Designing a minibinder against a nucleotidyltransferase

Target nucleotidyltransferase: MLDYERIFRELNDEGIDYLVIGGLAVNLHGIPRMTYDLDLMILLEHDMIVRLVGKLGSWGYRPRAPVKPVDLADEKKRQFWINRKNMKAFNFYHDTEPVAEIDLMIDSPIPYRELKPSAVVFMVGDVEVPVISIRDLITLKLSSGRRQDLADVEHLRSLLEG

Starting binder: MKEIDREKVREAIKKSAKKPKGSVELYEKAIKEIKENMPEQLAKFLIVYNEVRIEILKEIEKEEQ

Backbone model:
Amino acid sequence: MLDYERIFRELNDEGIDYLVIGGLAVNLHGIPRMTYDLDLMILLEHDMIVRLVGKLGSWGYRPRAPVKPVDLADEKKRQFWINRKNMKAFNFYHDTEPVAEIDLMIDSPIPYRELKPSAVVFMVGDVEVPVISIRDLITLKLSSGRRQDLADVEHLRSLLEG
Amino acid sequence: MKEIDREKVREAIKKSAKKPKGSVELYEKAIKEIKENMPEQLAKFLIVYNEVRIEILKEIEKEEQ
């Protein structure tokens, strides 16, 4: 059965360099909000992306965009989606099981390598999971400007002041 | 299905900061909302985190008395 613990265990076992962001990160830091999606960042390098999409495929995930999963590893195609389609994240869904959708951020105002050193490690079951820091999460959410993201910022700032 | 190891949760929280940054009231509200609104698979992990944050805060208060 595919669940959050198994997802993270298998990402770790495959040596995938990732960071949990978005609504799950907000919840793990102590602010409840309804979320069903798993939002990730990874090191956006060819081999890392190929490992990730291979693992996603083994679970039965498909890209929502009408492209091959491996197209994500093509930097020119990523830049086209970012610049011409205004795509911030690349979505994967499972069409036969009621499991979380997985969003992979591809257009970040902060490079992954600058975010990862400040990661906070949380346990999901017995699995160690790297999660974006509160401060960096605020920065990402401010850059997005979406209403839910700005609401999250208000609560996240209260955690820094307390 | 593995049970949540509260000592590992406690260690993870303490490793990231000496003190949880919110308040007991914040985390108590979080637990209530999670119990009422979230799928069980997700809720059971998040509740433990918030419970442990409350425990740590209460221990700090006693030590400062």

All structures and binding outcomes described here were predicted by computation, and none was measured.

The first step changed the starting binder's lysine 2 to arginine and serine 16 to alanine. Lys2 had formed a salt bridge with target Asp126 close to the like-charged Arg9, and Ser16 had rested on target Val120. In summary, the change was predicted to be neutral, and the starting binder remained the reference, the best design so far. Ala16 kept the Val120 contact, while Arg2 found no steady partner and binder Pro39 left target Tyr36. Neither the salt bridge nor the serine hydroxyl seemed essential.

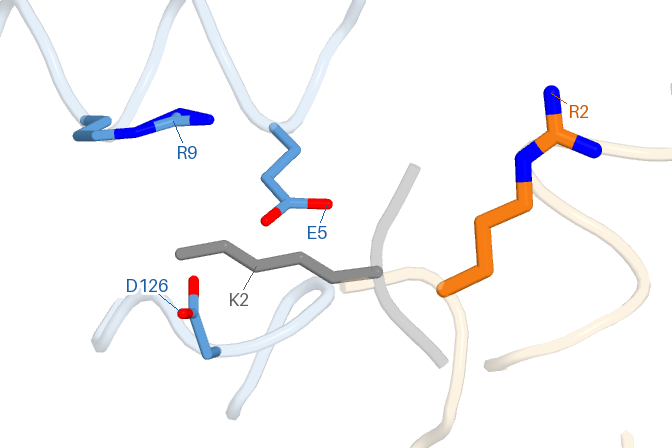
Lysine 2 to arginine, with the old side chain in gray, the new one in orange, and target Glu5, Arg9 and Asp126 in blue. In every panel, a dashed line is a polar contact in that particular model; only those that persist from model to model count as bonds in the text.

Step 2 changed proline 39 to isoleucine and phenylalanine 45 to leucine. The loop proline had lain against target Tyr36, and the phenylalanine, in helix 3, against target Val124. With both included, the binder was predicted to fall far short of the reference, and they were dropped. It could not be placed reliably on the target. Losing either the rigid proline or the broad aromatic ring may have been responsible.

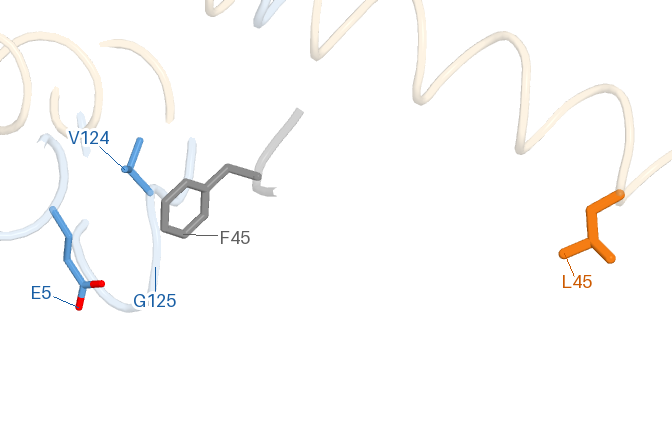
Phenylalanine 45 to leucine, overlaid on the reference pose, with target Glu5, Val124 and Gly125.

Step 3 changed alanine 12 to glutamine and lysine 21 to tyrosine. Ala12, in helix 1, had only grazed target Val121 and Met123, while the loop residue Lys21 had leaned on target Leu159. The pair was expected to leave the complex about as stable as before and was not kept. Gln12 reached Val121 and Tyr21 stayed on Leu159, but binder Pro39 lost target Tyr36, so small gains and losses may have cancelled.

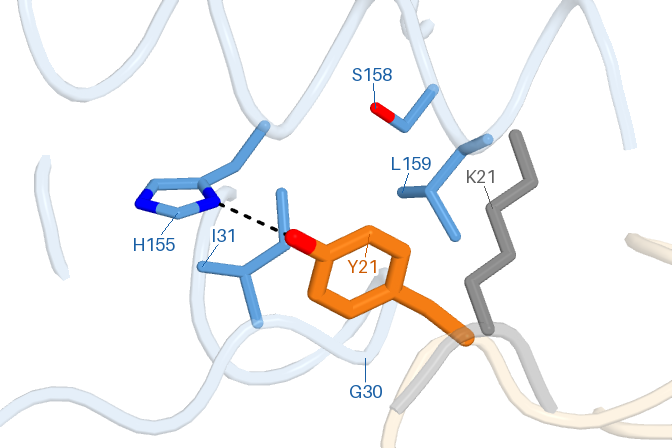
Lysine 21 to tyrosine, with the old binder overlaid on the new pose, near target Ile31, His155 and Leu159.

Step 4 changed lysine 2 to asparagine and arginine 53 to aspartate. Lys2 had paired with target Asp126, and Arg53, in helix 3, had hydrogen-bonded to the backbone of target Leu28 and touched His29. Modelled with the target, the variant seemed a far weaker binder and was discarded. No dependable pose emerged. Aspartate is short and cannot donate a hydrogen bond to a backbone carbonyl as arginine can, which made it the likelier cause.

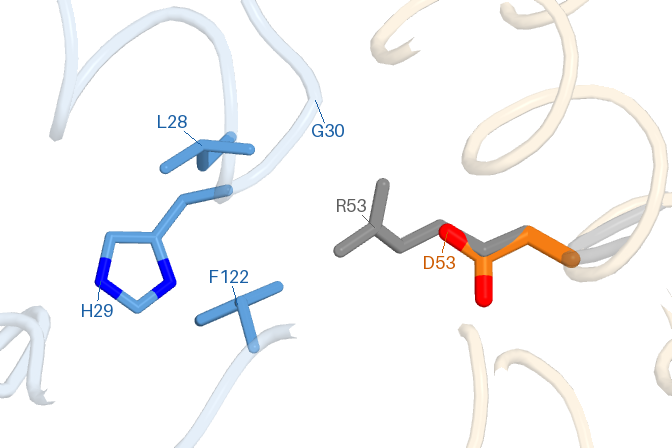
Arginine 53 to aspartate, overlaid on the reference pose, with target Leu28, His29, Gly30 and Phe122.

Step 5 changed asparagine 50 to lysine and arginine 53 to tryptophan, both in helix 3. Asn50 had brushed target Gly30, beside the bond from Arg53 to the target's Leu28 backbone. The mutations were expected to weaken binding greatly and were set aside. The binder's position became uncertain. A second replacement of Arg53 faring so poorly suggested that its hydrogen bond mattered, although the longer Lys50 could also have crowded the site.

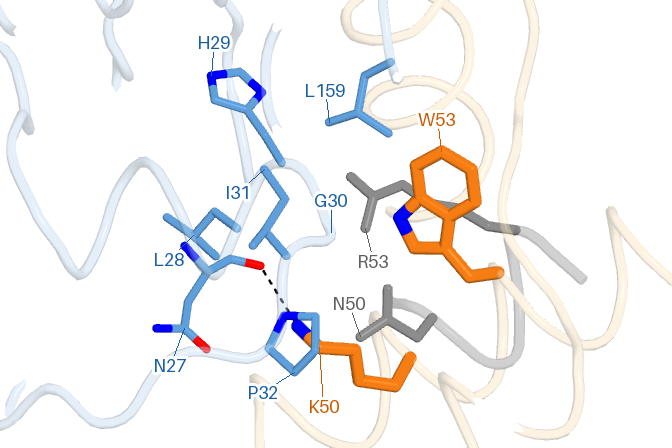
Arginine 53 to tryptophan and asparagine 50 to lysine, with target Asn27 through Pro32 and Leu159.

Step 6 combined lysine 2 to asparagine with methionine 38 to leucine. Lys2 had bridged to target Asp126, and the loop residue Met38 had covered target Asn27, Pro32 and Arg33. Against the target, the variant was predicted to perform on par with the reference, which stayed in place. Leu38 shifted to target Met34, Asn2 skimmed target Glu5, and binder Lys21 gained target Gly162. Tolerance of Asn2 here pointed further to Asp53 as the trouble in step 4.

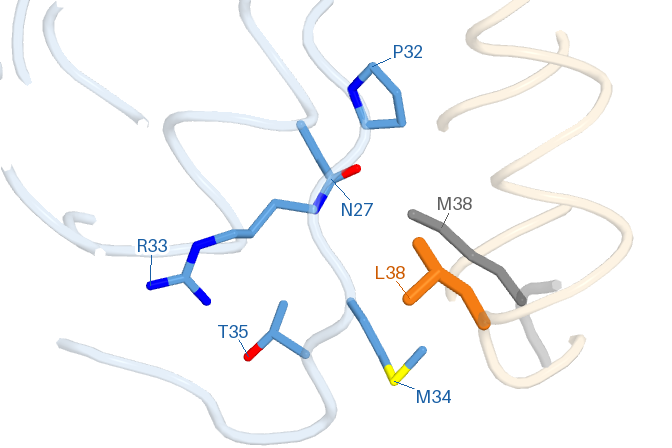
Methionine 38 to leucine, with target Asn27 and Pro32 through Thr35.

Step 7 changed lysine 21 to tyrosine and tyrosine 49 to arginine. Lys21 had touched target Leu159. Tyr49, in helix 3, had packed against target Phe122 and Met123 and hydrogen-bonded to the latter's backbone. Overall, this was a predicted setback, and it was not kept. No trustworthy pose was found. Since Tyr21 had been tolerated in step 3, the likelier problem was arginine's charge on a hydrophobic patch.

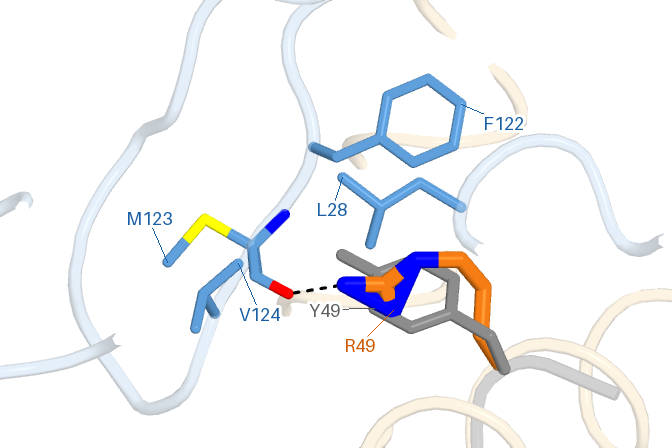
Tyrosine 49 to arginine, with target Leu28, Phe122, Met123 and Val124.

Step 8 changed alanine 12 to arginine and serine 16 to asparagine. Both faced a target strand from helix 1, with Ala12 just reaching Val121 and Met123 and Ser16 touching Val120. With this pair included, the binder was expected to outbind the reference, and it became the new one. Arg12 lay along Val121 and Met123 and formed a salt bridge with target Glu128. Asn16 kept Val120 and hydrogen-bonded to the Val121 backbone, while binder Tyr49 lost its packing on Met123. The longer side chains probably helped by adding polar bonds to their packing, though their separate shares were unknown.

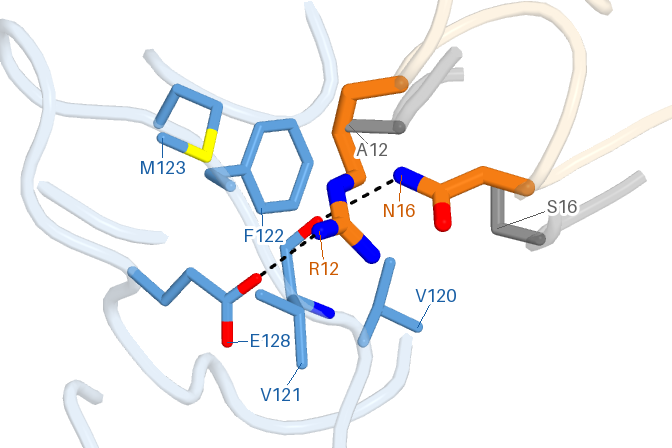
Alanine 12 to arginine and serine 16 to asparagine, with target Val120 through Met123 and Glu128.

Step 9 changed asparagine 16 to tryptophan and glutamine 41 to tyrosine. Asn16 had held target Val120 and the Val121 backbone, and the loop residue Gln41 had sat against target Asp3 and Tyr4. The mutations were expected to weaken the complex and were dropped. Trp16 touched target Val120 and Phe122 but lacked the backbone bond, and Tyr41 hardly reached Asp3. Binder Arg53 regained target His29, while binder Met38 lost target Asn27. The added bulk apparently did not repay the contacts given up.

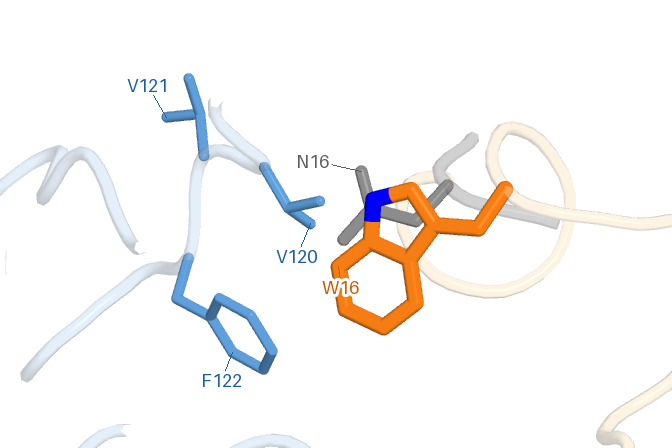
Asparagine 16 to tryptophan, with target Val120, Val121 and Phe122.

Step 10 changed glutamate 33 to tyrosine and leucine 46 to tyrosine. Glu33, in helix 2, had touched target Pro32, and Leu46, in helix 3, had nestled against target Asn27 and Leu28. In the model, the variant appeared a much weaker binder, so the reference stood. Its placement was too uncertain to show contacts. Tyrosine may have been too large for the space at position 46, but the mutation at 33 could not be ruled out.

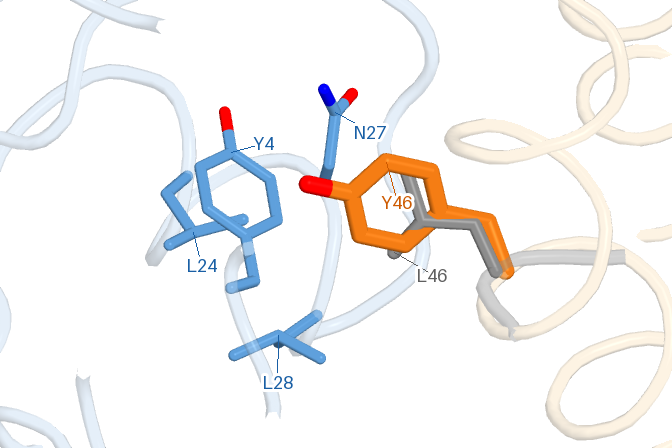
Leucine 46 to tyrosine, with target Tyr4, Leu24, Asn27 and Leu28.

Step 11 changed glutamate 33 to valine and methionine 38 to phenylalanine. In the reference, Glu33 had met target Pro32, and Met38 had met target Asn27 and Arg33. The pair was expected to improve binding and joined Arg12 and Asn16 in the reference. Val33 stayed on Pro32, and Phe38 spread over target Asn27, Pro32, Arg33 and Met34. Binder Lys21, Leu26 and Ile34 picked up target Ile134, Leu159 and Pro32, respectively, while binder Asn37 left Met34. Together, the two nonpolar side chains probably covered this target loop better.

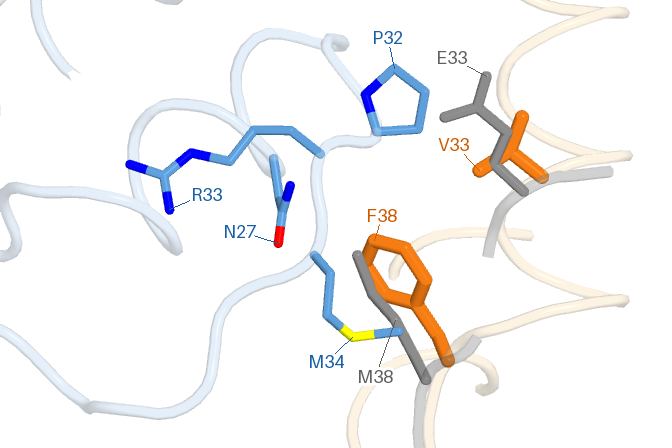
Methionine 38 to phenylalanine and glutamate 33 to valine, with target Asn27, Pro32, Arg33 and Met34.

Step 12 changed lysine 21 to tyrosine and tyrosine 49 to methionine. Lys21 had lain on target Ile134 and Leu159, and Tyr49 had engaged target Phe122 and the Met123 backbone. The variant was predicted to perform far worse than the reference and was discarded. The binder adopted a different pose, in which Tyr21 touched target Ile31, Arg33 and His155 and hydrogen-bonded to Asp152, while Met49 had no lasting contact. Altering both anchors at once may have let the binder slip.

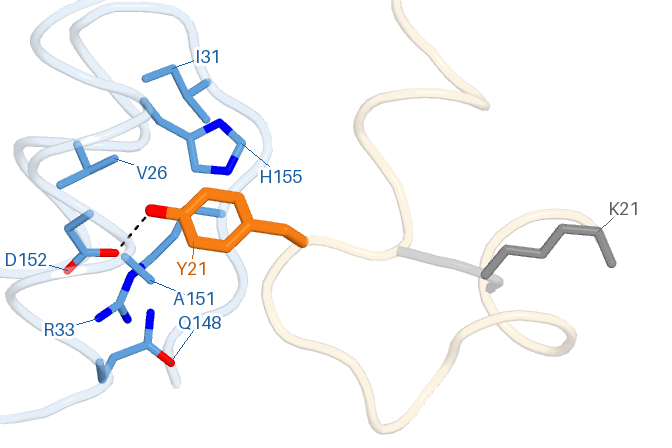
Lysine 21 to tyrosine, with the old binder overlaid on the new pose, near target Ile31, Arg33, Asp152 and His155.

Step 13 paired glutamate 28 to lysine with tyrosine 49 to methionine. Glu28, in helix 2, had made no consistent target contact, whereas Tyr49 had held target Phe122 and the Met123 backbone. The predicted result was a large setback, and neither mutation was kept. The pose changed again, putting Lys28 on target Pro32 and leaving Met49 at the edge of target Met34. The charge reversal may have favored another orientation, but the contacts did not show which mutation was responsible.

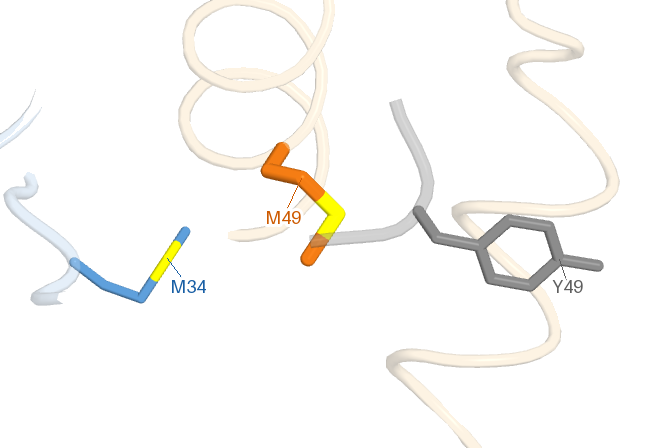
Tyrosine 49 to methionine, with the old binder overlaid on the new pose, near target Met34.

Step 14 changed lysine 21 to aspartate and phenylalanine 38 to leucine. Lys21 had rested on target Ile134 and Leu159, and Phe38 on target Asn27 and Pro32 through Met34. Carrying both, the binder was expected to underperform the reference by a wide margin, and they were dropped. It had no reliable pose. A short, charged aspartate probably suited the hydrophobic pair poorly. Leucine had been an acceptable substitute for methionine in step 6, but may have covered less than phenylalanine.

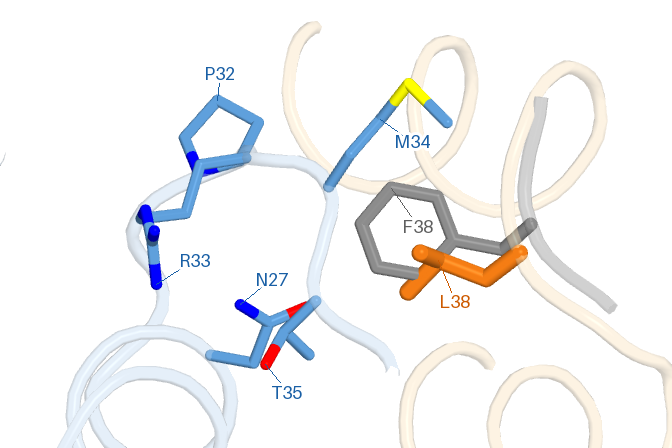
Phenylalanine 38 to leucine, with target Asn27 and Pro32 through Thr35.

Step 15 changed tyrosine 49 to isoleucine and arginine 53 to asparagine. The old residues had hydrogen-bonded to the target backbone at Met123 and Leu28, respectively. The mutations were expected to weaken the complex severely and were not kept. The binder settled differently, with Asn53 on target Met34 and Ile49 lacking a steady partner. Removing both bonds probably unseated helix 3.

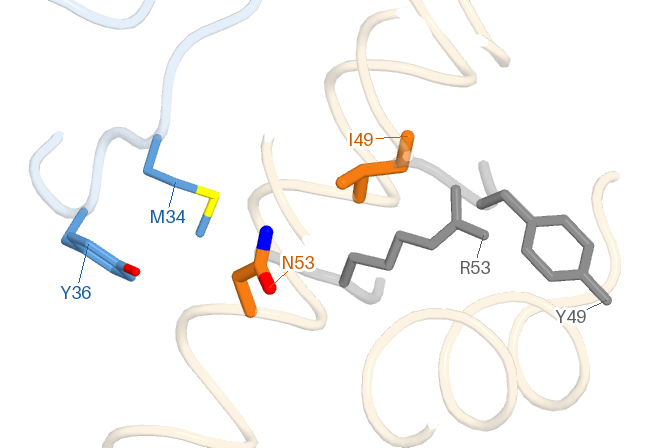
Arginine 53 to asparagine and tyrosine 49 to isoleucine, with the old binder overlaid on the new pose, near target Met34 and Tyr36.

Step 16 changed phenylalanine 38 to isoleucine and tyrosine 49 to aspartate. Phe38 had covered the target loop around Pro32, and Tyr49 had leaned on target Phe122. As modelled, the variant seemed a far weaker binder and was set aside. No pose could be trusted. A carboxylate beside Phe122 was plausibly costly, and the smaller, branched isoleucine may have added to the loss.

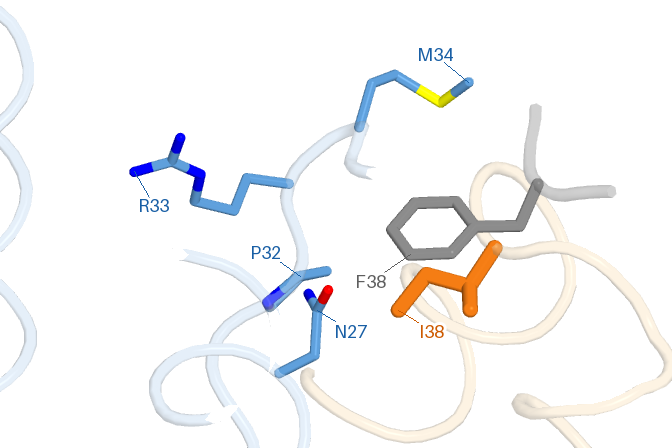
Phenylalanine 38 to isoleucine, with target Asn27, Pro32, Arg33 and Met34.

Step 17 changed leucine 26 to valine and leucine 42 to phenylalanine. Leu26, in helix 2, had touched target Leu159, and the loop residue Leu42 had touched target Tyr4. The pair was expected to weaken binding sharply and was discarded. Without a credible pose, there were no contacts to explain this. Phenylalanine may have crowded the space by Tyr4, or valine may have destabilized the helix.

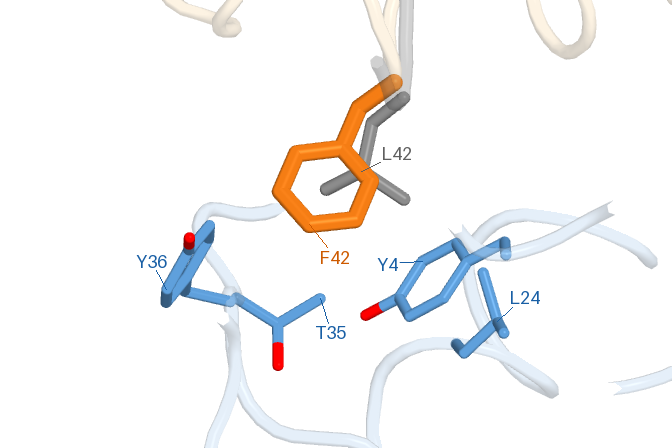
Leucine 42 to phenylalanine, with target Tyr4, Leu24, Thr35 and Tyr36.

Step 18 changed glutamine 41 to asparagine and tyrosine 49 to methionine. Gln41 had sat against target Asp3 and Tyr4, and Tyr49 against target Phe122, bonded to the Met123 backbone. The variant was predicted to perform far better than the reference and replaced it. Asn41 kept both neighbors, while Met49 gave up the hydrogen bond and packed against target Leu28 and Phe122. Binder Lys2 gained salt bridges with target Glu5 and Asp126, though near the like-charged Arg9. Binder Leu26 lost target Leu159, and binder Ile34 and Phe38 lost target Pro32. Flexible methionine may have suited the hydrophobic patch, but given steps 12 and 13, any benefit seemed to depend on the accompanying mutation, and neither change could be credited alone.

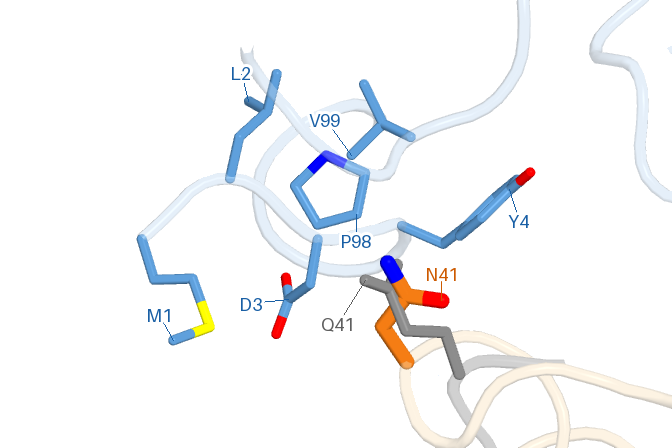
Glutamine 41 to asparagine, with target Met1 through Tyr4, Pro98 and Val99.

The best design came from step 18 and was predicted to bind far better than the starting binder, with a confidently modelled interface. It carried Arg12, Asn16, Val33, Phe38, Asn41 and Met49.

Final binder: MKEIDREKVRERIKKNAKKPKGSVELYEKAIKVIKENFPENLAKFLIVMNEVRIEILKEIEKEEQ

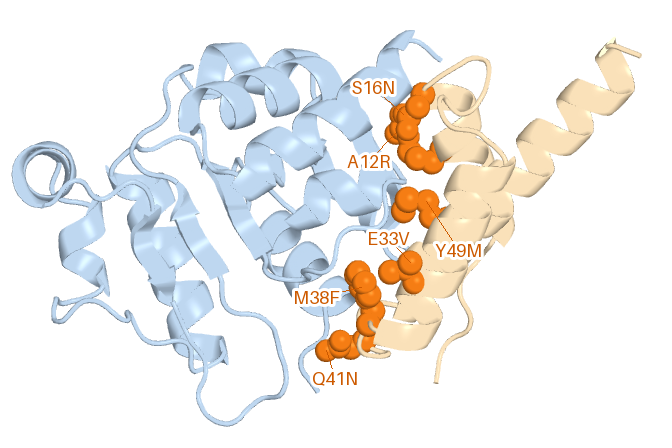
The final complex, with the target in pale blue, the binder in pale orange, and side chains that differ from the start as orange spheres.

The predictions favored a binder that combined hydrophobic packing with a few well-placed polar bonds. Along the target strand from Val120 to Met123, they favored binder Arg12, long enough to reach target Glu128, together with Asn16, which bonded to the backbone. At the target loop from Pro32 to Met34, they favored a small nonpolar residue at binder position 33 paired with an aromatic ring at 38. Binder Leu42, Phe45 and Leu46 supplied hydrophobic cover for target Tyr4, Leu24, Leu28 and Val124. Position 49 did best with an uncharged side chain against target Phe122, either tyrosine or, alongside the compact Asn41, methionine. Binder Arg53 held the target's Leu28 backbone, and every variant lacking it was predicted to bind far worse.

The predictions argued against a charge at binder position 49, aspartate at 21, aromatic bulk at 16, 41, 42 or 46, and shrinking Phe38 or Phe45. Because every mutation was tested with a partner, these preferences were inferences from pairs.